# Fitting a minibinder to a DUF4296 protein

The starting design is a 76-residue helical minibinder, and its target is a DUF4296 domain-containing protein from Bacteroidota.

Target: MITFLALTGGCISEKSEDKQITANDSLISLMVDIHLTEARLMQIRARGDNADTFAERLYDSLFEYHNCTRSSYELKLKALTANPEEYIQTYDSVIARIEQLKK

Starting design: MSDEEIAKAFEGGRLSKEAFRKLKEYVRELKNEKGMSNEEVLELFRKAIKNLPPFTRKVAIRLVESIIKQVEEDNQ

The predicted pose of the binder on its target:
Amino acid sequence: MITFLALTGGCISEKSEDKQITANDSLISLMVDIHLTEARLMQIRARGDNADTFAERLYDSLFEYHNCTRSSYELKLKALTANPEEYIQTYDSVIARIEQLKK
Amino acid sequence: MSDEEIAKAFEGGRLSKEAFRKLKEYVRELKNEKGMSNEEVLELFRKAIKNLPPFTRKVAIRLVESIIKQVEEDNQ
Repeated sequence: MITFLALTGGCISEKSEDKQITANDSLISLMVDIHLTEARLMQIRARGDNADTFAERLYDSLFEYHNCTRSSYELKLKALTANPEEYIQTYDSVIARIEQLKK
Repeated sequence: MSDEEIAKAFEGGRLSKEAFRKLKEYVRELKNEKGMSNEEVLELFRKAIKNLPPFTRKVAIRLVESIIKQVEEDNQ
């Protein structure tokens, strides 16, 4: 068991193993915010605006909010995408959390 | 697969099980039947997804790289 408490609410209590997440809760929360940000960027682009310039500012703010560097996230993303089946499962968790928030 | 179908498979940063199967079969076709190199396959996908948002594009290319690796392992 790993009890690294570097992230508030990111510590995983391994009391049950039936919902083991391949990525920790902080990674899922970050991916949720990135997903929502990308949806917003698609709306900006649909209006004919330059989404790429706006995207840079949004991502910088998002990474700062999560106490995460861009390079740290990209390393985790590289590990996650190394196995497409794992990526599919992880993203299902992202979508499920988004659906919960809409309630 | 057309460019539109490829872009739709990665839209929103999501990859479904069905899209994954289709993409893997397409990569197998490109490499095994058309004899494309890995870089040629990657460039085809880069062009197909150029209009997607930045992190979605990055994710898609890394997923394609992993799919290429799986196809290569299957060919052993």

The binder lays helix 4 across the target's helices, with Phe55 among the target's Ile34, Tyr59, Phe63 and Tyr73. A binder loop running from Gly12 to Leu15 meets the target's His35, Tyr87, Ile88, Tyr91 and Asp92.

All structures and binding outcomes here are computed predictions, and none has been measured. Each variant is compared with the current lead, the best design up to that point.

## Helix 4 and the loop before it

Q: Can the R62L variant out-bind the starting design?

A: No, it ties in the prediction. Arg62 on helix 4 packs against the target's Lys78 and Thr81. Leucine keeps both and also reaches Leu77, without apparent benefit, so arginine stays.

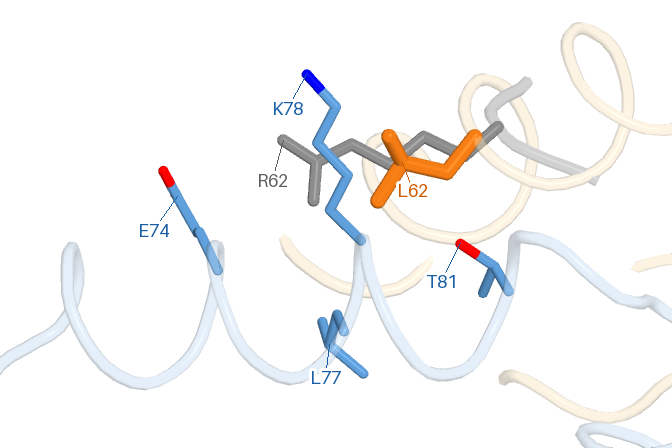
R62L beside the target's Leu77, Lys78 and Thr81, with the old side chain gray, the new one orange and target residues blue. Dashes in these pictures mark polar contacts in a single prediction; a bond that most other predictions lack is treated as absent in the text.

Q: Does S66T gain or lose affinity compared with the current lead?

A: It gains predicted affinity and becomes the lead. Like serine, threonine hydrogen-bonds to the backbone of the target's Thr81 and packs on Ala82 and Pro84. Its extra methyl may improve the fit, though it finds no new partner.

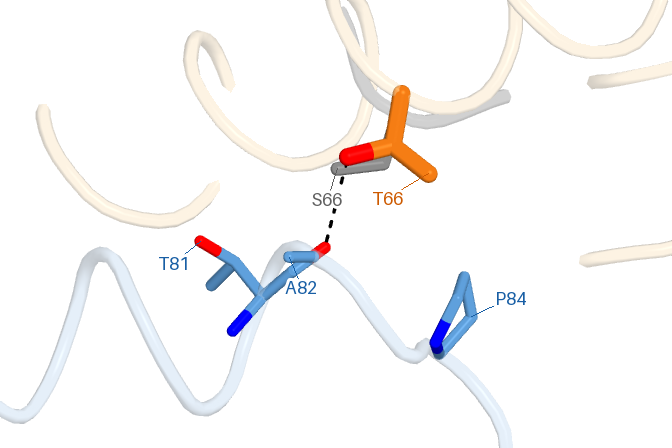
S66T with the target's Thr81, Ala82 and Pro84.

Q: I only have budget for variants that improve binding. Does P53Y qualify?

A: It doesn't; predicted binding goes down. Pro53, just before helix 4, rests on the target's Glu38 and Met42. Tyrosine adds contacts with Leu41 and Arg45, but binder Phe55 loses the target's Glu74. Proline's rigidity may matter more than extra reach.

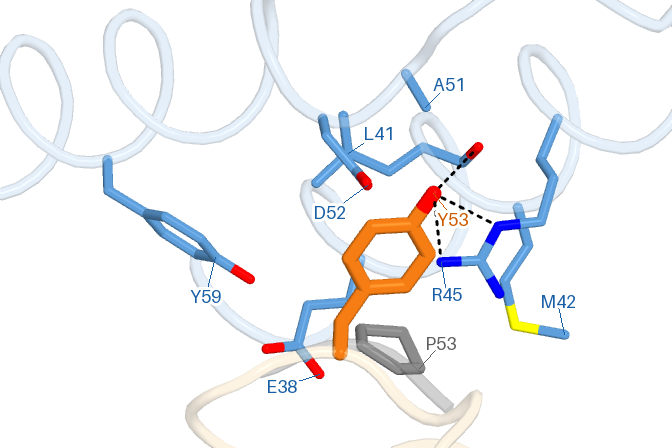
P53Y near the target's Glu38, Leu41, Met42 and Arg45.

Q: Does K58D make the association less stable?

A: Yes, the modelled association weakens. Lys58 on helix 4 packs against the target's Glu74 and forms a salt bridge with it. Aspartate, shorter and negative, does neither and only grazes Leu77, which probably explains the loss.

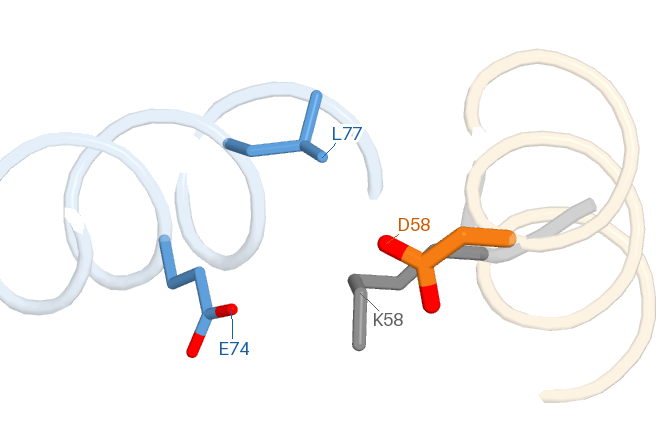
K58D with the target's Glu74 and Leu77.

## The glycine loop and helix 2

Q: Say we engineer G13Y into the binder. Gain, loss, or no real change?

A: A large predicted loss. Gly13 hydrogen-bonds through its backbone to the target's Tyr87. Tyrosine keeps that bond, packs on Ile34 and Tyr91, and adds hydrogen bonds to Tyr73 and Tyr91. Those additions don't explain the drop; perhaps the ring crowds the site or strains the loop.

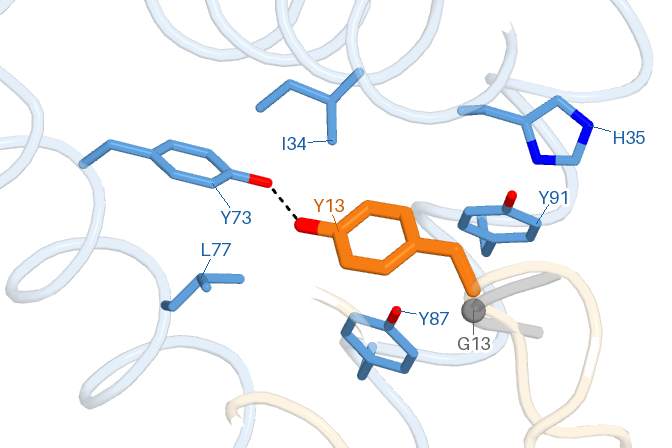
G13Y among the target's Ile34, Tyr73, Tyr87 and Tyr91.

Q: Is binding lost with K17I?

A: No, it is predicted to be preserved. Lys17 on helix 2 leans on the target's Ile88, while isoleucine hardly reaches it. That contact seems to count for little, and the lead is unchanged.

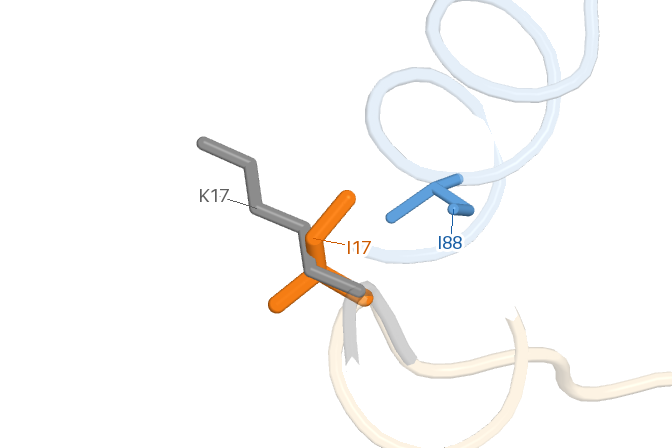
K17I beside the target's Ile88.

## The aromatic pocket and the binder's flanks

Q: Can the F55Y variant out-bind the current lead?

A: Yes, by prediction it can, and it is carried forward. Tyrosine keeps phenylalanine's packing on the target's Ile34, Tyr59, Phe63 and Tyr73, and its backbone bond to Glu38. It trades packing on Arg70 and Glu74 for packing on Glu38. Binder Arg57 also stops sitting near the target's like-charged Arg45. Either change might help, but no hydrogen bond from the new hydroxyl appears.

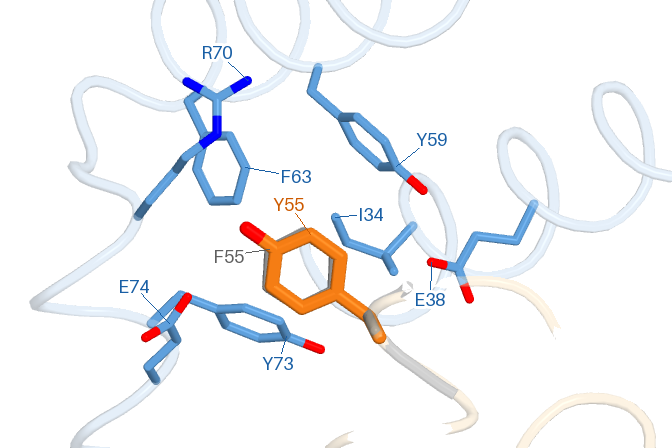
F55Y among the target's Ile34, Glu38, Tyr59, Phe63 and Tyr73.

Q: Does N51G gain or lose affinity?

A: Neither; computed affinity is conserved. Asparagine and glycine both just brush the target's Met42 from this loop position, so there is little to lose. Asn51 stays.

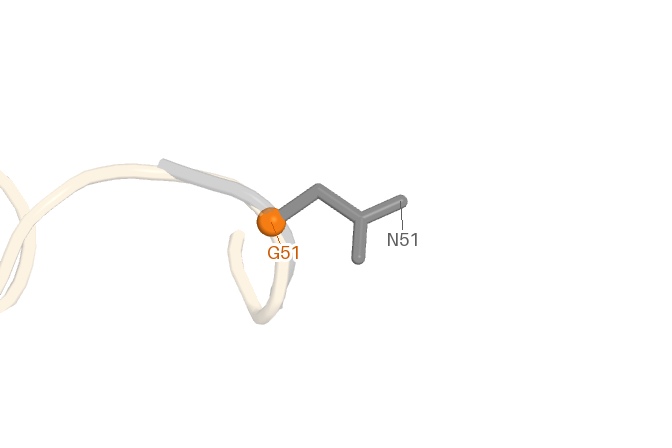
N51G, with no target residue close enough to draw.

Q: On a budget reserved for better binders, does E29Q qualify?

A: It doesn't; predicted binding is flat. Neither glutamate nor glutamine at this helix 2 position makes a lasting contact with the target.

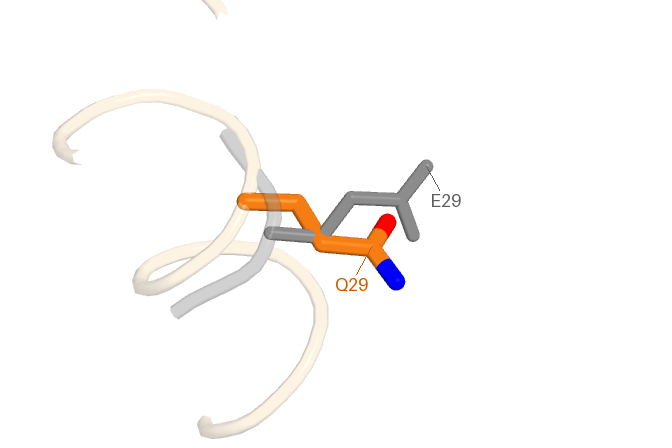
E29Q, with no target residue near enough to show.

Q: Does K17M destabilize the association?

A: No, modelled stability is about the same. Methionine swaps lysine's packing on the target's Ile88 for packing on Glu85, apparently an even trade.

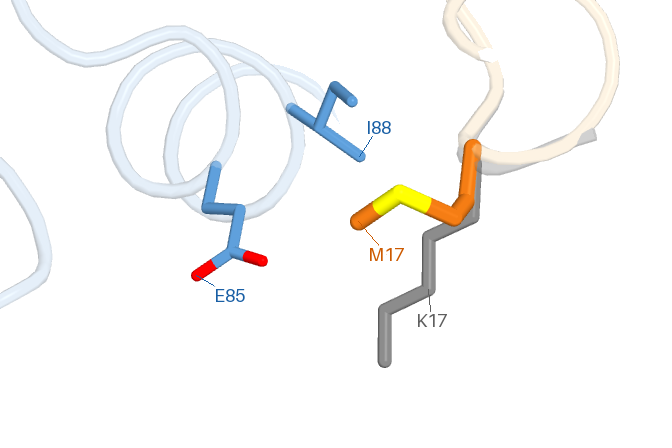
K17M with the target's Glu85 and Ile88.

Q: Say we put in K17Q. Gain, loss, or no real change?

A: No real change is predicted. Glutamine keeps the contact with the target's Ile88 and adds a hydrogen bond to Glu85. At the interface's edge, such a bond may simply replace one to water. Lys17 remains.

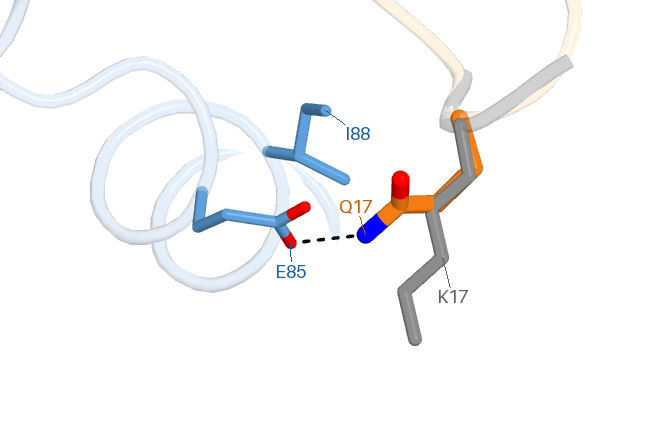
K17Q next to the target's Glu85 and Ile88.

## The two contact loops

Q: Is binding lost with L15E?

A: Yes, predicted binding declines. Leu15 packs on the target's Tyr87 and Ile88, whereas glutamate finds no stable partner on that nonpolar patch. The binder's Gly13 also loses its bond to Tyr87, and Arg14 its packing on Tyr91, suggesting that leucine anchors the loop.

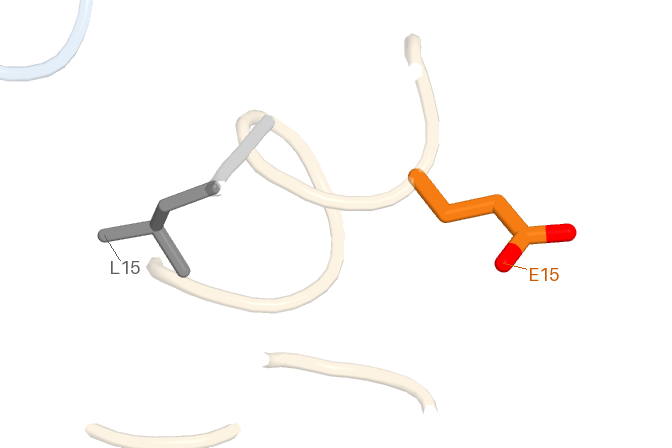
L15E, with the old binder laid onto the new pose and no target residue close enough to draw.

Q: Can the G13M variant out-bind the current lead?

A: No, it falls far short in the model. Methionine retains glycine's backbone bond to the target's Tyr87 and adds packing on Ile34, Glu38 and Tyr91. As with tyrosine, added contact comes with a poorer result, so the loop probably needs glycine's small size or backbone freedom.

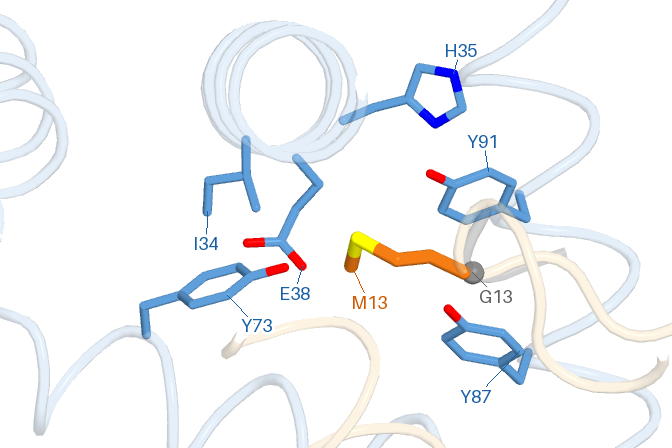
G13M among the target's Ile34, Glu38, Tyr87 and Tyr91.

Q: Does P53V gain or lose affinity?

A: It loses a great deal of predicted affinity. Valine touches the target's Glu38 and Met42 just as proline does, but binder Tyr55 loses the target's Phe63. Both replacements for proline disturb position 55, so its ring may set up the start of helix 4.

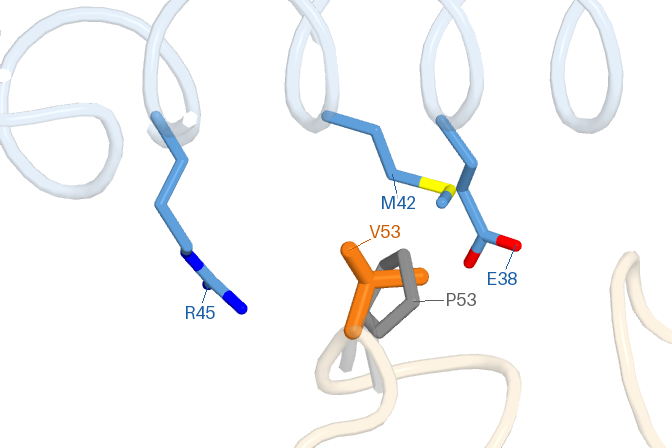
P53V with the target's Glu38, Met42 and Arg45.

## Helix 4 and the Arg14 salt bridge

Q: If I can only pay for improvements, does R62L qualify on the lead carrying S66T/F55Y?

A: It qualifies; predicted binding goes up, making this the new lead. Here Arg62 holds its positive charge near the target's Lys78. Leucine removes that clash, keeps the packing on Lys78 and Thr81, and adds Leu77. The same substitution tied earlier, when no such repulsion was evident, so its value may depend on the surrounding design.

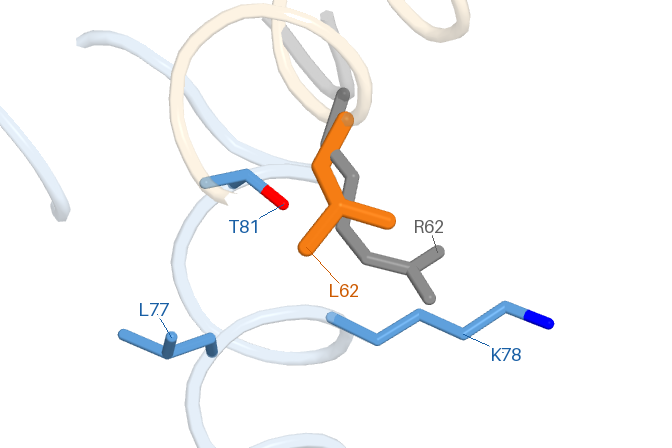
R62L against the target's Leu77, Lys78 and Thr81.

Q: Does Y55L make the association less stable?

A: Yes, much less stable in the prediction. Leucine keeps the packing on the target's Ile34, Tyr59 and Phe63 and the backbone bond to Glu38, but misses Tyr73. Filling this pocket seems to take an aromatic ring.

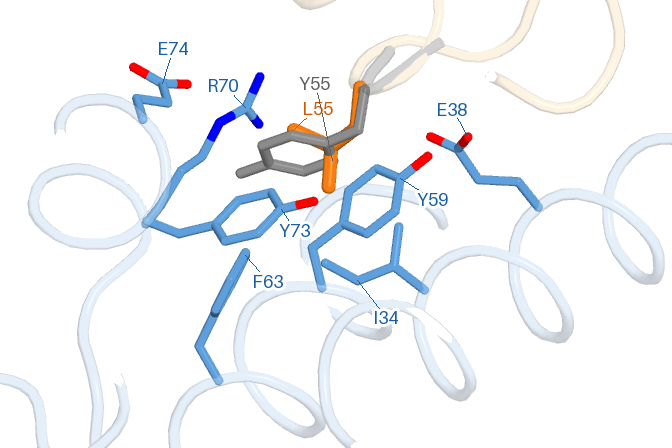
Y55L among the target's Ile34, Tyr59, Phe63 and Tyr73.

Q: Say we engineer in R14A. Gain, loss, or no real change?

A: No real change in computed binding. Alanine keeps arginine's packing on the target's Tyr91 but gives up Ile95 and the salt bridge to Asp92. Those contacts appear dispensable, though without a gain Arg14 stays.

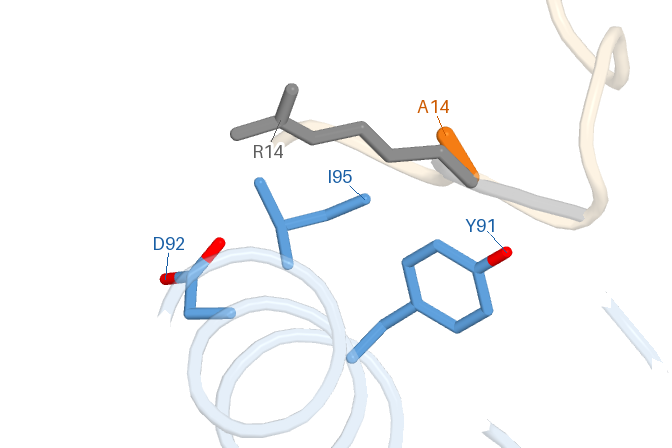
R14A with the target's Tyr91, Asp92 and Ile95.

Q: Is binding lost with Y55D?

A: Yes, predicted binding declines sharply. Aspartate forms a salt bridge with the target's Arg70 and a hydrogen bond to Tyr59, but gives up Ile34, Phe63 and Tyr73 and brings negative charge near Glu38. The polar gains apparently cannot make up for the missing ring.

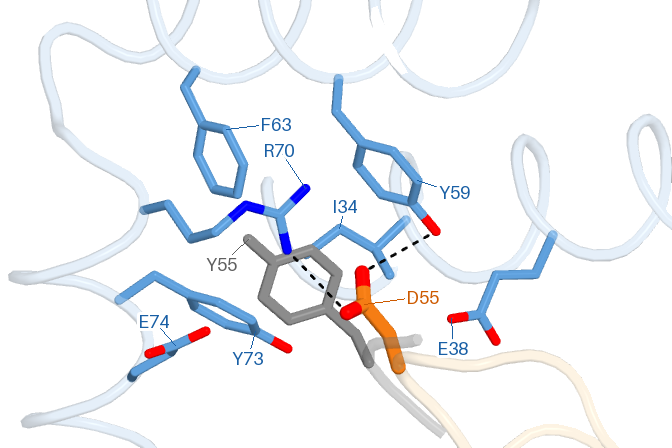
Y55D near the target's Glu38, Tyr59, Arg70 and Tyr73.

## What this target wants

The best design carries F55Y/R62L/S66T. It is predicted to bind far better than the starting design, and its interface is modelled with confidence.

Final design: MSDEEIAKAFEGGRLSKEAFRKLKEYVRELKNEKGMSNEEVLELFRKAIKNLPPYTRKVAILLVETIIKQVEEDNQ

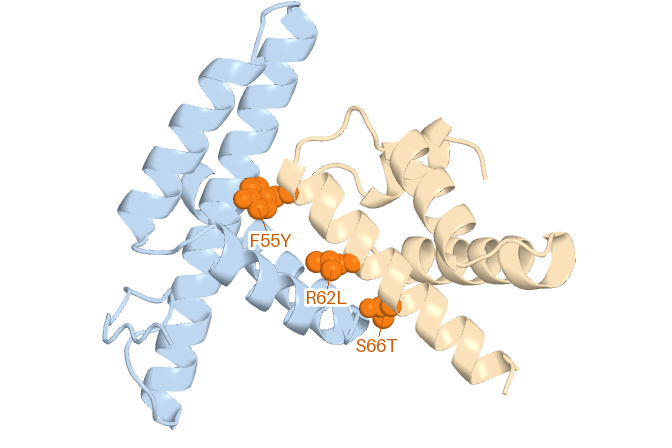
The final complex, with the target pale blue, the binder pale orange and side chains that differ from the start as orange spheres.

The predictions favor an aromatic ring at binder position 55, tyrosine over phenylalanine, in the pocket formed by the target's Ile34, Tyr59, Phe63 and Tyr73. Along helix 4 they favor lysine at 58 facing the target's Glu74, leucine at 62 over Leu77 and Lys78 (in the later design), and threonine at 66 bonding to the Thr81 backbone. In the binder's loops, they favor keeping Gly13, Pro53 and the nonpolar Leu15.

They disfavor bulky side chains at 13, tyrosine or valine at 53, leucine at 55, and acidic residues at 15, 55 or 58. Binder positions 14, 17, 29 and 51 tolerate the substitutions tried, with no predicted gain.